A tyrosine on a helix of the bacterial ribosomal silencing factor RsfS lies at the heart of the site considered here, offering both an aromatic ring to lean against and a hydroxyl group for hydrogen bonding. RsfS is the target, and the binder is a nanobody. Every structure and outcome described is a computational prediction, and none comes from an experiment.

Target sequence: MDTLDKAKLCMKIILERKAVDPVLFEVGKLTSIADYFLIASGTSSRQVQAMANHLLKKMKEAGFRAYGLEGAEEGHWILVDYGDIVIHLFYQPFREFYDLEGLWVEAPRITIDHPDLDGDIP

Starting nanobody sequence: QVQLQESGGGLVQPGGSLRLSCAASGFTFSSYIMSWVRQAPGEGREWVSDINHKGDDAFYADSVKGRFTIARDNVKNTLYLLMDSLKSDDTAVYYCARRDVALGFSLFALDHWGQGTQVTVSS

This is the structural model for those sequences.
């Protein structure tokens, strides 16, 4: 599975838990940290925690283990590190405060055509 | 080269106030979220506060909320921590740190640290 397919899988998984405004950035030409950043919000810290737990579970079932997990206890900003892909899950006020996306305005945004999860989007 | 230098620590009685400063150089200060972190004797490091790029919004640890105020002066390249209503469990070395937002919220994402300034709250 190439890295973009892995990123698309991550996107699908968090959408199953009602991720808000997911954006995928292709950052590999701009930083050595990862090839892609996936950024999304939840409407509460508990939803952010639930998304992260679901992501970890489903990715493990697909044969991928995270190298790192940070911020899960608070659920304000959870980072899940798969090496080539880093997932940032925010409780929305923290996404606005940290403005991670502002660092990457010139990074290509990957548009992912994903099925609606049957009314998961409010 | 990135340099962060804290000052303003000292000995203070419970209920007292201190103002910490952190002089920054070697990078574009206004482009970074800045943090305060503390380490009490025999304990791990504890995140205290973050301030955004402009200095108009901030987050605080629950243990200091309402008592501490983070501020920055982007003209003087200086970060501040105003500490009021100090308690004995605020005794710690206080570090100024720069956050690489791409690395996340954890202390691991603080890519440059000052040397620290000692704050001691004792009757």
């Amino acid at each position: 599975m190439d890295t973009l397919d892995k990123a698309k899988l991550c996107m699908k998984i968090i959408l199953e838990r009602k991720a808000v405004d997911p954006v995928l950035f292709e950052v590999g030409k701009l930083t050595s940290i990862a090839d892609y950043f996936l950024i999304a919000s939840g409407t509460s810290s508990r939803q952010v925690q639930a998304m992260a737990n679901h992501l970890l579970k489903k990715m493990k079932e697909a044969g991928f283990r995270a190298y790192g997990l940070e911020g899960a206890e608070e659920g304000h900003w959870i980072l899940v590190d798969y090496g080539d892909i880093v997932i940032h899950l925010f409780y929305q006020p923290f996404r606005e405060f940290y403005d991670l996306e502002g660092l990457w305005v010139e990074a290509p945004r990957i548009t992912i055509d994903h099925p609606d999860l049957d009314g998961d989007i409010p | 080269q990135v340099q962060l230098q804290e000052s303003g620590g000292g000995l203070v009685q419970p209920g007292g106030s201190l103002r910490l400063s952190c002089a920054a150089s070697g990078f574009t200060f206004s482009s970074y979220i800045m943090s305060w972190v503390r380490q009490a004797p025999g304990e791990g490091r504890e995140w205290v506060s973050d301030i955004n790029h402009k200095g108009d919004d901030a987050f605080y640890a629950d243990s200091v909320k309402g008592r501490f105020t983070i501020a920055r002066d982007n003209v003087k390249n200086t970060l501040y921590l105003l500490m009021d209503s100090l308690k004995s469990d605020d005794t710690a070395v206080y570090y100024c740190a720069r956050r690489d937002v791409a690395l996340g919220f954890s202390l691991f994402a603080l890519d440059h640290w000052g040397q620290g300034t000692q704050v001691t709250v004792s009757s």

Residues are numbered sequentially along each chain, without an antibody numbering scheme, which makes that tyrosine Y98. At the start, binder I33 in CDR1 and D50 in CDR2 rest against target F97 and Y98, while binder N52, D57 and F59 gather around F97. The nanobody's CDR3 loop also meets Y98 and extends to target E70, W77, L100 and L103.

What happens when binder I33, which lies against target F97 and Y98, becomes tryptophan in I33W? The modelled interaction gets much weaker, and the starting design remains the running best. This candidate cannot be placed on the target with confidence, so its contacts are unknown. The large indole probably lacks room beside the two target rings.

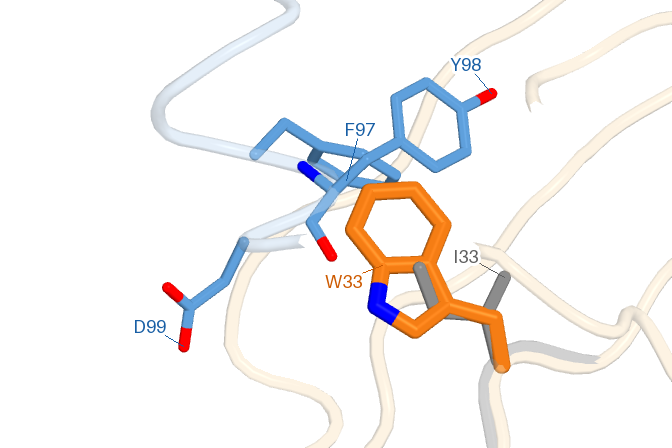
I33W is laid onto the earlier design's pose, with the old side chain in gray, the new one in orange, and target F97, Y98 and D99 in blue. Throughout, dashed lines are the polar contacts of just the one model drawn; the text counts only contacts that most of the models share.

Binder A58 in CDR2 only grazes target F97, so what does A58V do? The mutation is predicted to destabilize the complex and is dropped. No reliable pose emerges. A bulkier side chain may disturb this part of CDR2, though the alanine's faint contact does not explain the result.

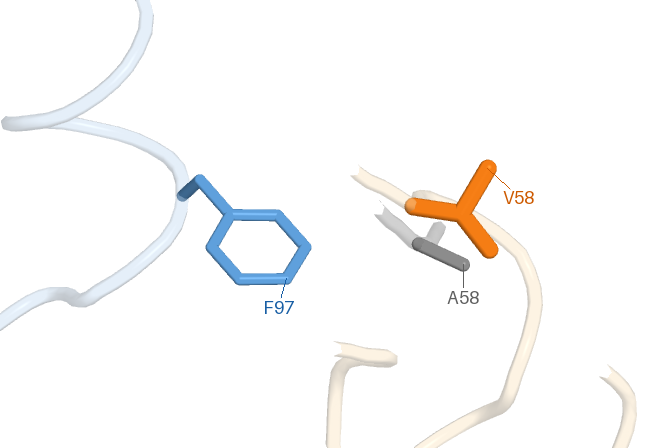
A58V is shown beside target F97.

In CDR3, binder L103 brushes target I33, E70 and L79. How does L103R, which brings a positive charge, fare? The modelled interaction gets stronger, and this candidate becomes the running best. The arginine settles against target I33. No salt bridge to E70 appears, so the gain may come from the long side chain making fuller contact while its charged tip stays in water.

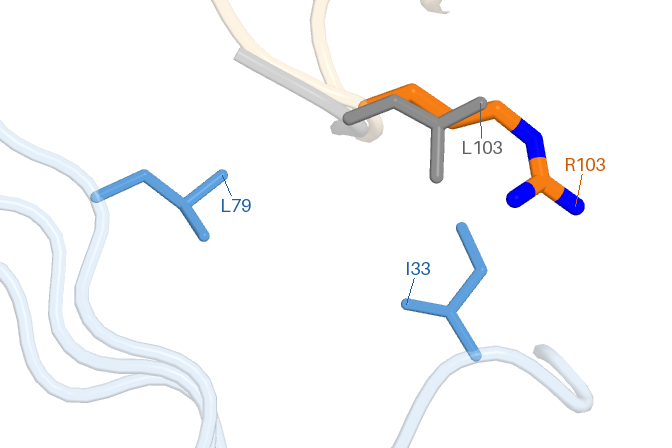
L103R is shown with target I33 and L79.

Binder A102, also in CDR3, sets its methyl group against target F37. What follows when A102G removes it? The predicted complex is less stable than the running best, so alanine stays. Glycine gives up the F37 contact and only skims target H88, L100 and L103. Lost nonpolar contact and a more flexible loop could both contribute.

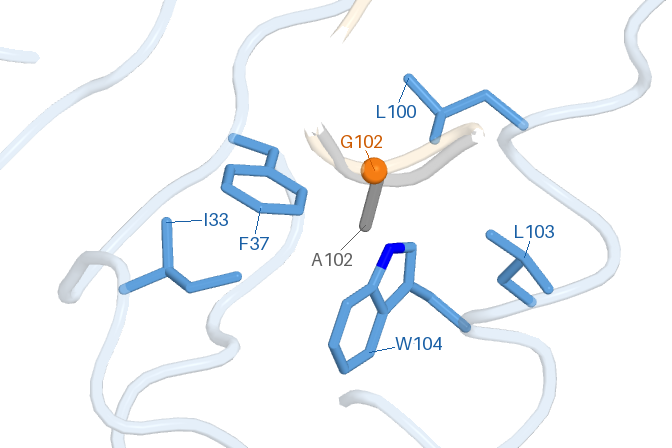
A102G is shown among target I33, F37, L100, L103 and W104.

And what if A102L puts a larger side chain where that binder alanine meets target F37? The modelled interaction weakens, and the running best is unchanged. Leucine reaches target I33, F37 and W104, but binder V101 loses contact with target Y98, and binder R103 with target I33. Taken with the glycine result, this suggests that alanine fills the space without displacing its neighbours.

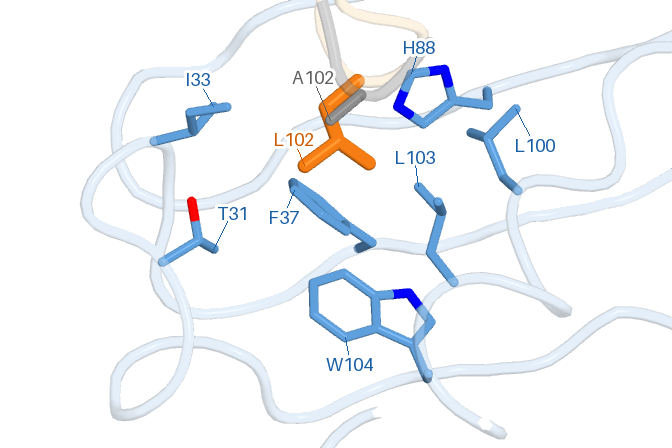
A102L is shown with target residues including I33, F37 and W104.

Binder S106 in CDR3 forms a hydrogen bond with target E70. What is the effect of exchanging its hydroxyl for a nonpolar side chain in S106I? This is predicted to destabilize the complex, and serine is retained. Isoleucine bonds to E70 through its backbone and lies against target E70, W77 and L79, but the nanobody shifts. Binder V101 trades target W77 for L103, while binder F105 leaves target W77 and Y98 for L79 and D81. The rearrangement seems to cost more than the new contacts return.

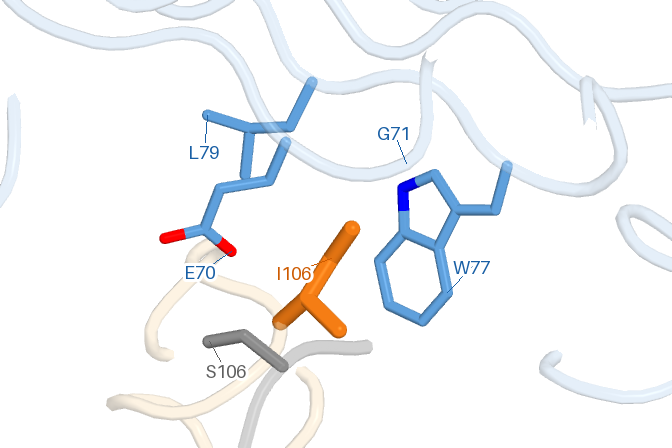
S106I is shown with target E70, G71, W77 and L79.

Back at binder I33, against target F97 and Y98, what comes of trimming one carbon with I33V? The mutation is predicted to stabilize the complex, and it joins L103R in the running best. Valine keeps the contact with Y98 and lets go of F97, while binder V101 moves from target W77 to L103. Given the tryptophan result, a plausible reading is that space is tight here and a smaller residue lets the nanobody sit more comfortably.

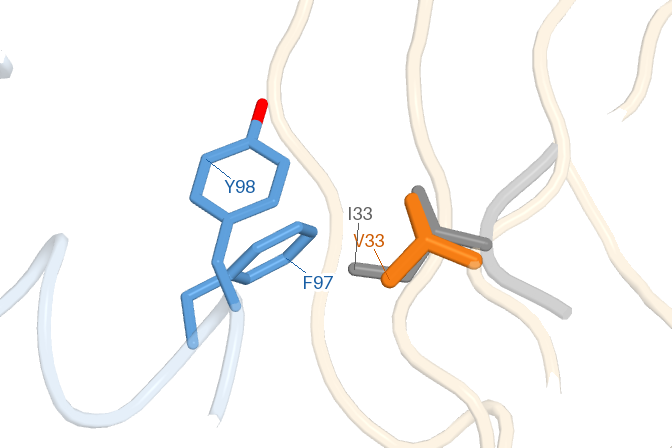
I33V is shown next to target F97 and Y98.

Binder D57 in CDR2 leans on target F97. Does reversing its charge with D57R matter? The modelled interaction becomes far weaker, and the candidate is set aside. Arginine still touches F97, while elsewhere binder R103 parts from target I33. These contacts hardly account for so large a drop, although the aspartate's charge or shorter reach may help keep CDR2 in position.

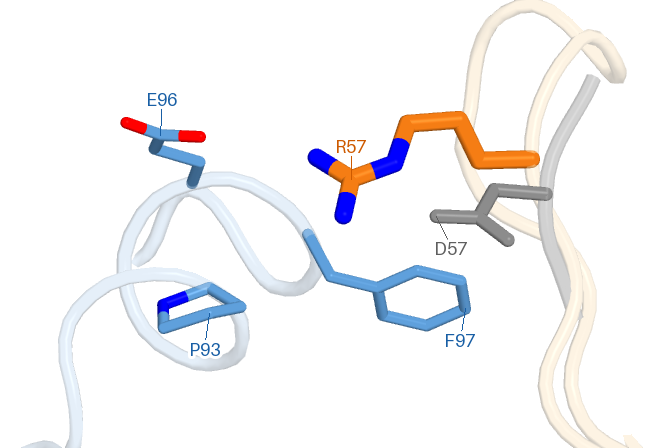
D57R is shown with target P93, E96 and F97.

In the running best, binder H53 in CDR2 sits against target D99. What does H53R bring? It strengthens the modelled interaction and is carried forward with I33V and L103R. Although an acidic residue is close by, the arginine's hydrogen bond goes to the backbone of target Y98. Its length and flexibility probably let it reach a backbone carbonyl that histidine does not.

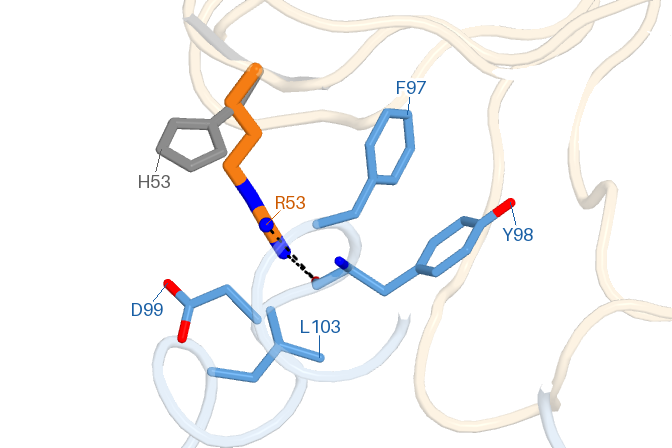
H53R is shown with target F97, Y98, D99 and L103.

Binder D50 touches target F97 and Y98 and forms a hydrogen bond with the latter. How does the complex respond to D50G? A large destabilization is predicted, so aspartate stays. The candidate has no dependable pose to inspect. Glycine has no side chain to supply either the contact or the hydrogen bond, which suggests that D50 helps anchor the nanobody on this helix.

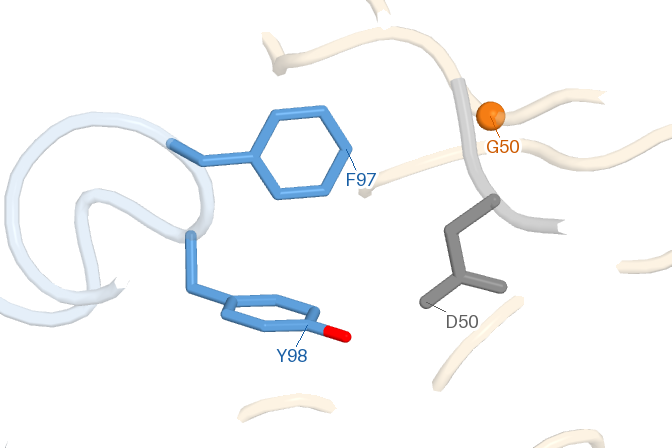
D50G is shown beside target F97 and Y98.

What about A58L, which places leucine where binder A58 makes its glancing contact with target F97? The modelled interaction is weaker than that of the running best, and the mutation is not kept. Leucine still scarcely meets F97, and binder S106 loses its hydrogen bond to target E70. As with valine, the added bulk may unsettle the nanobody's fit without offering useful contact.

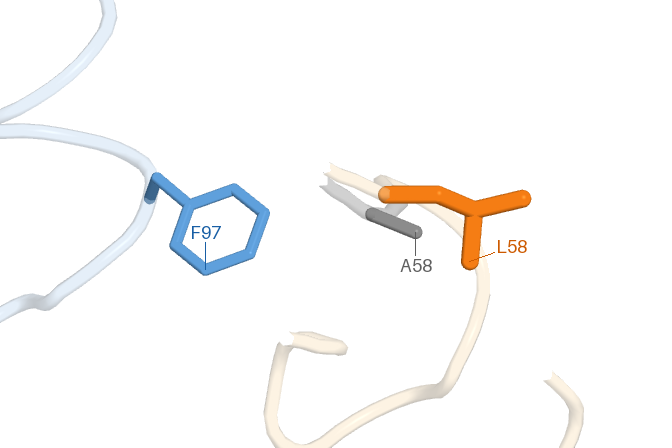
A58L is shown near target F97.

Binder V101 in CDR3 now nestles among target Y98, L100 and L103. How does an aromatic ring fare there in V101F? It is predicted to destabilize the complex greatly, and valine stays. Phenylalanine touches the same residues, but binder R53 gives up the backbone of target Y98 and turns to target D99, forming a salt bridge and a hydrogen bond to its backbone. The ring is probably too large to fit without rearranging its surroundings.

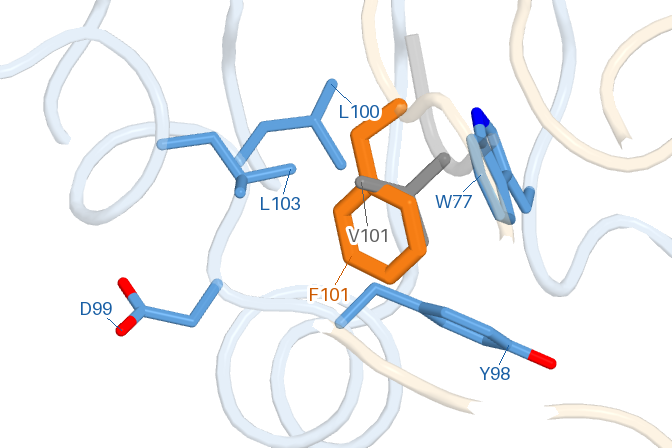
V101F is shown among target W77, Y98, D99, L100 and L103.

What does V101Y do, offering a ring with a hydroxyl where the binder valine meets target Y98, L100 and L103? The modelled interaction gets much weaker, leaving the running best as it is. Of those partners, tyrosine keeps only L103. Binder R53 again leaves the Y98 backbone for target D99 and also touches target L103, while binder F59 loses target Y98 and binder A102 loses target F37. Excess bulk is the likely cause, and a polar tip may be a poor match for the leucines.

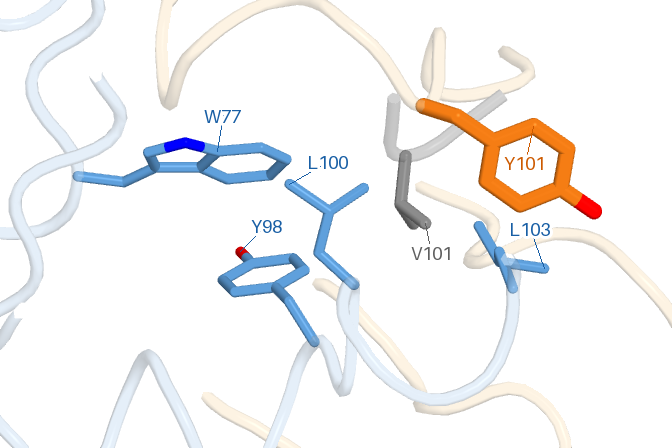
V101Y is shown with target W77, Y98, L100 and L103.

Binder F105 in CDR3 rests on target W77 and Y98. What changes with the smaller, more polar ring of F105H? The modelled interaction stays about the same, and the running best keeps phenylalanine. Histidine preserves both contacts and adds a hydrogen bond to Y98. That bond may simply offset the cost of taking a polar ring out of water.

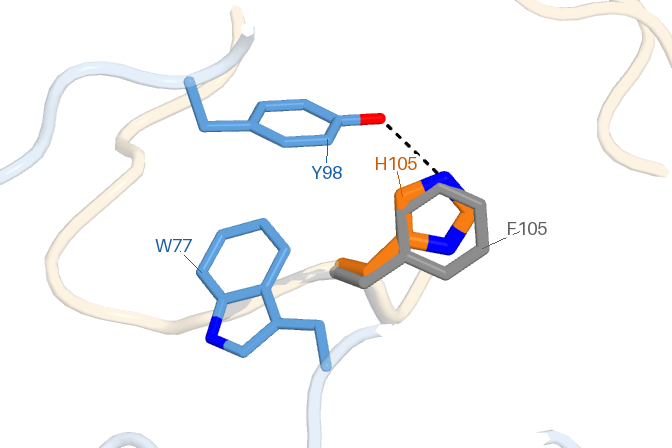
F105H is shown against target W77 and Y98.

Proline is close to valine in size, so how does V101P fare at the binder's contact with target Y98, L100 and L103? The complex is predicted to be far less stable, and the mutation is discarded. Proline holds on to L103 alone. Binder R53 gains a salt bridge and other contact with target D99, but binder R103 loses target I33 and binder F105 loses target W77. Proline's constrained backbone probably reshapes CDR3, so this position seems to depend on loop geometry as well as size.

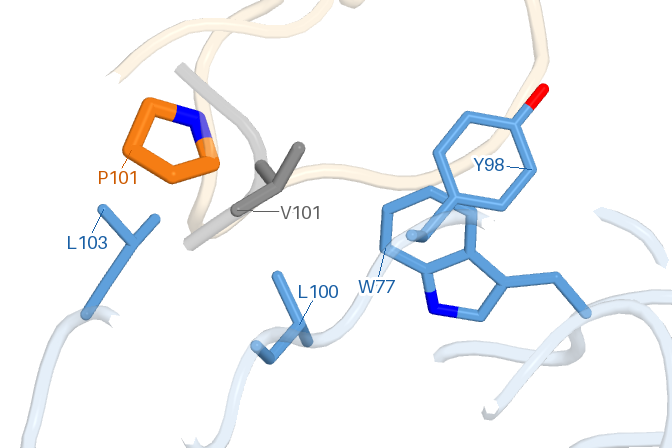
V101P is shown among target W77, Y98, L100 and L103.

The best design overall carries the binder mutations I33V, H53R and L103R. Its modelled interaction is much stronger than that of the starting nanobody, and its interface is predicted with confidence.

Final nanobody sequence: QVQLQESGGGLVQPGGSLRLSCAASGFTFSSYVMSWVRQAPGEGREWVSDINRKGDDAFYADSVKGRFTIARDNVKNTLYLLMDSLKSDDTAVYYCARRDVARGFSLFALDHWGQGTQVTVSS

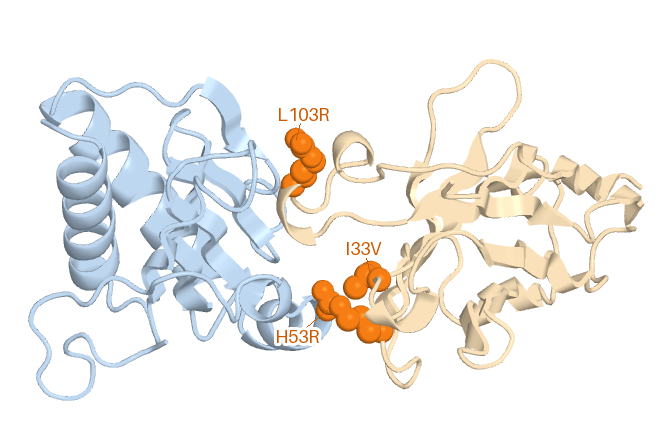
The whole final complex is shown with the target in pale blue, the binder in pale orange, and the side chains that differ from the start as orange spheres.

Against RsfS, the predictions favor a binder that fits closely around target F97 and Y98. Binder D50 touches both and forms a hydrogen bond with Y98, while binder N52, D57 and F59 cover F97, and binder V33, F59, R99, V101 and F105 surround Y98. Of these, N52, F59 and R99 are never varied, so their preferences remain open. Along CDR3, the interface spreads to target I33, F37, E70, W77, L100 and L103.

On the binder, the predictions favor compact nonpolar side chains where space appears limited: valine at 33 and 101, and alanine at 58 and 102. They favor arginine at 53, reaching the target backbone, and at 103, lying against target I33. Aspartate is preferred at binder positions 50 and 57, and serine at 106 for its hydrogen bond to target E70, while position 105 accepts either phenylalanine or histidine.

The binder changes to avoid, by these predictions, are large rings at 33 or 101, proline at 101, glycine at 50 or 102, arginine at 57, and extra nonpolar bulk at 58, 102 or 106. A new contact, even a salt bridge, can accompany a weaker modelled interaction, so each gain needs to be weighed against what the rest of the interface gives up.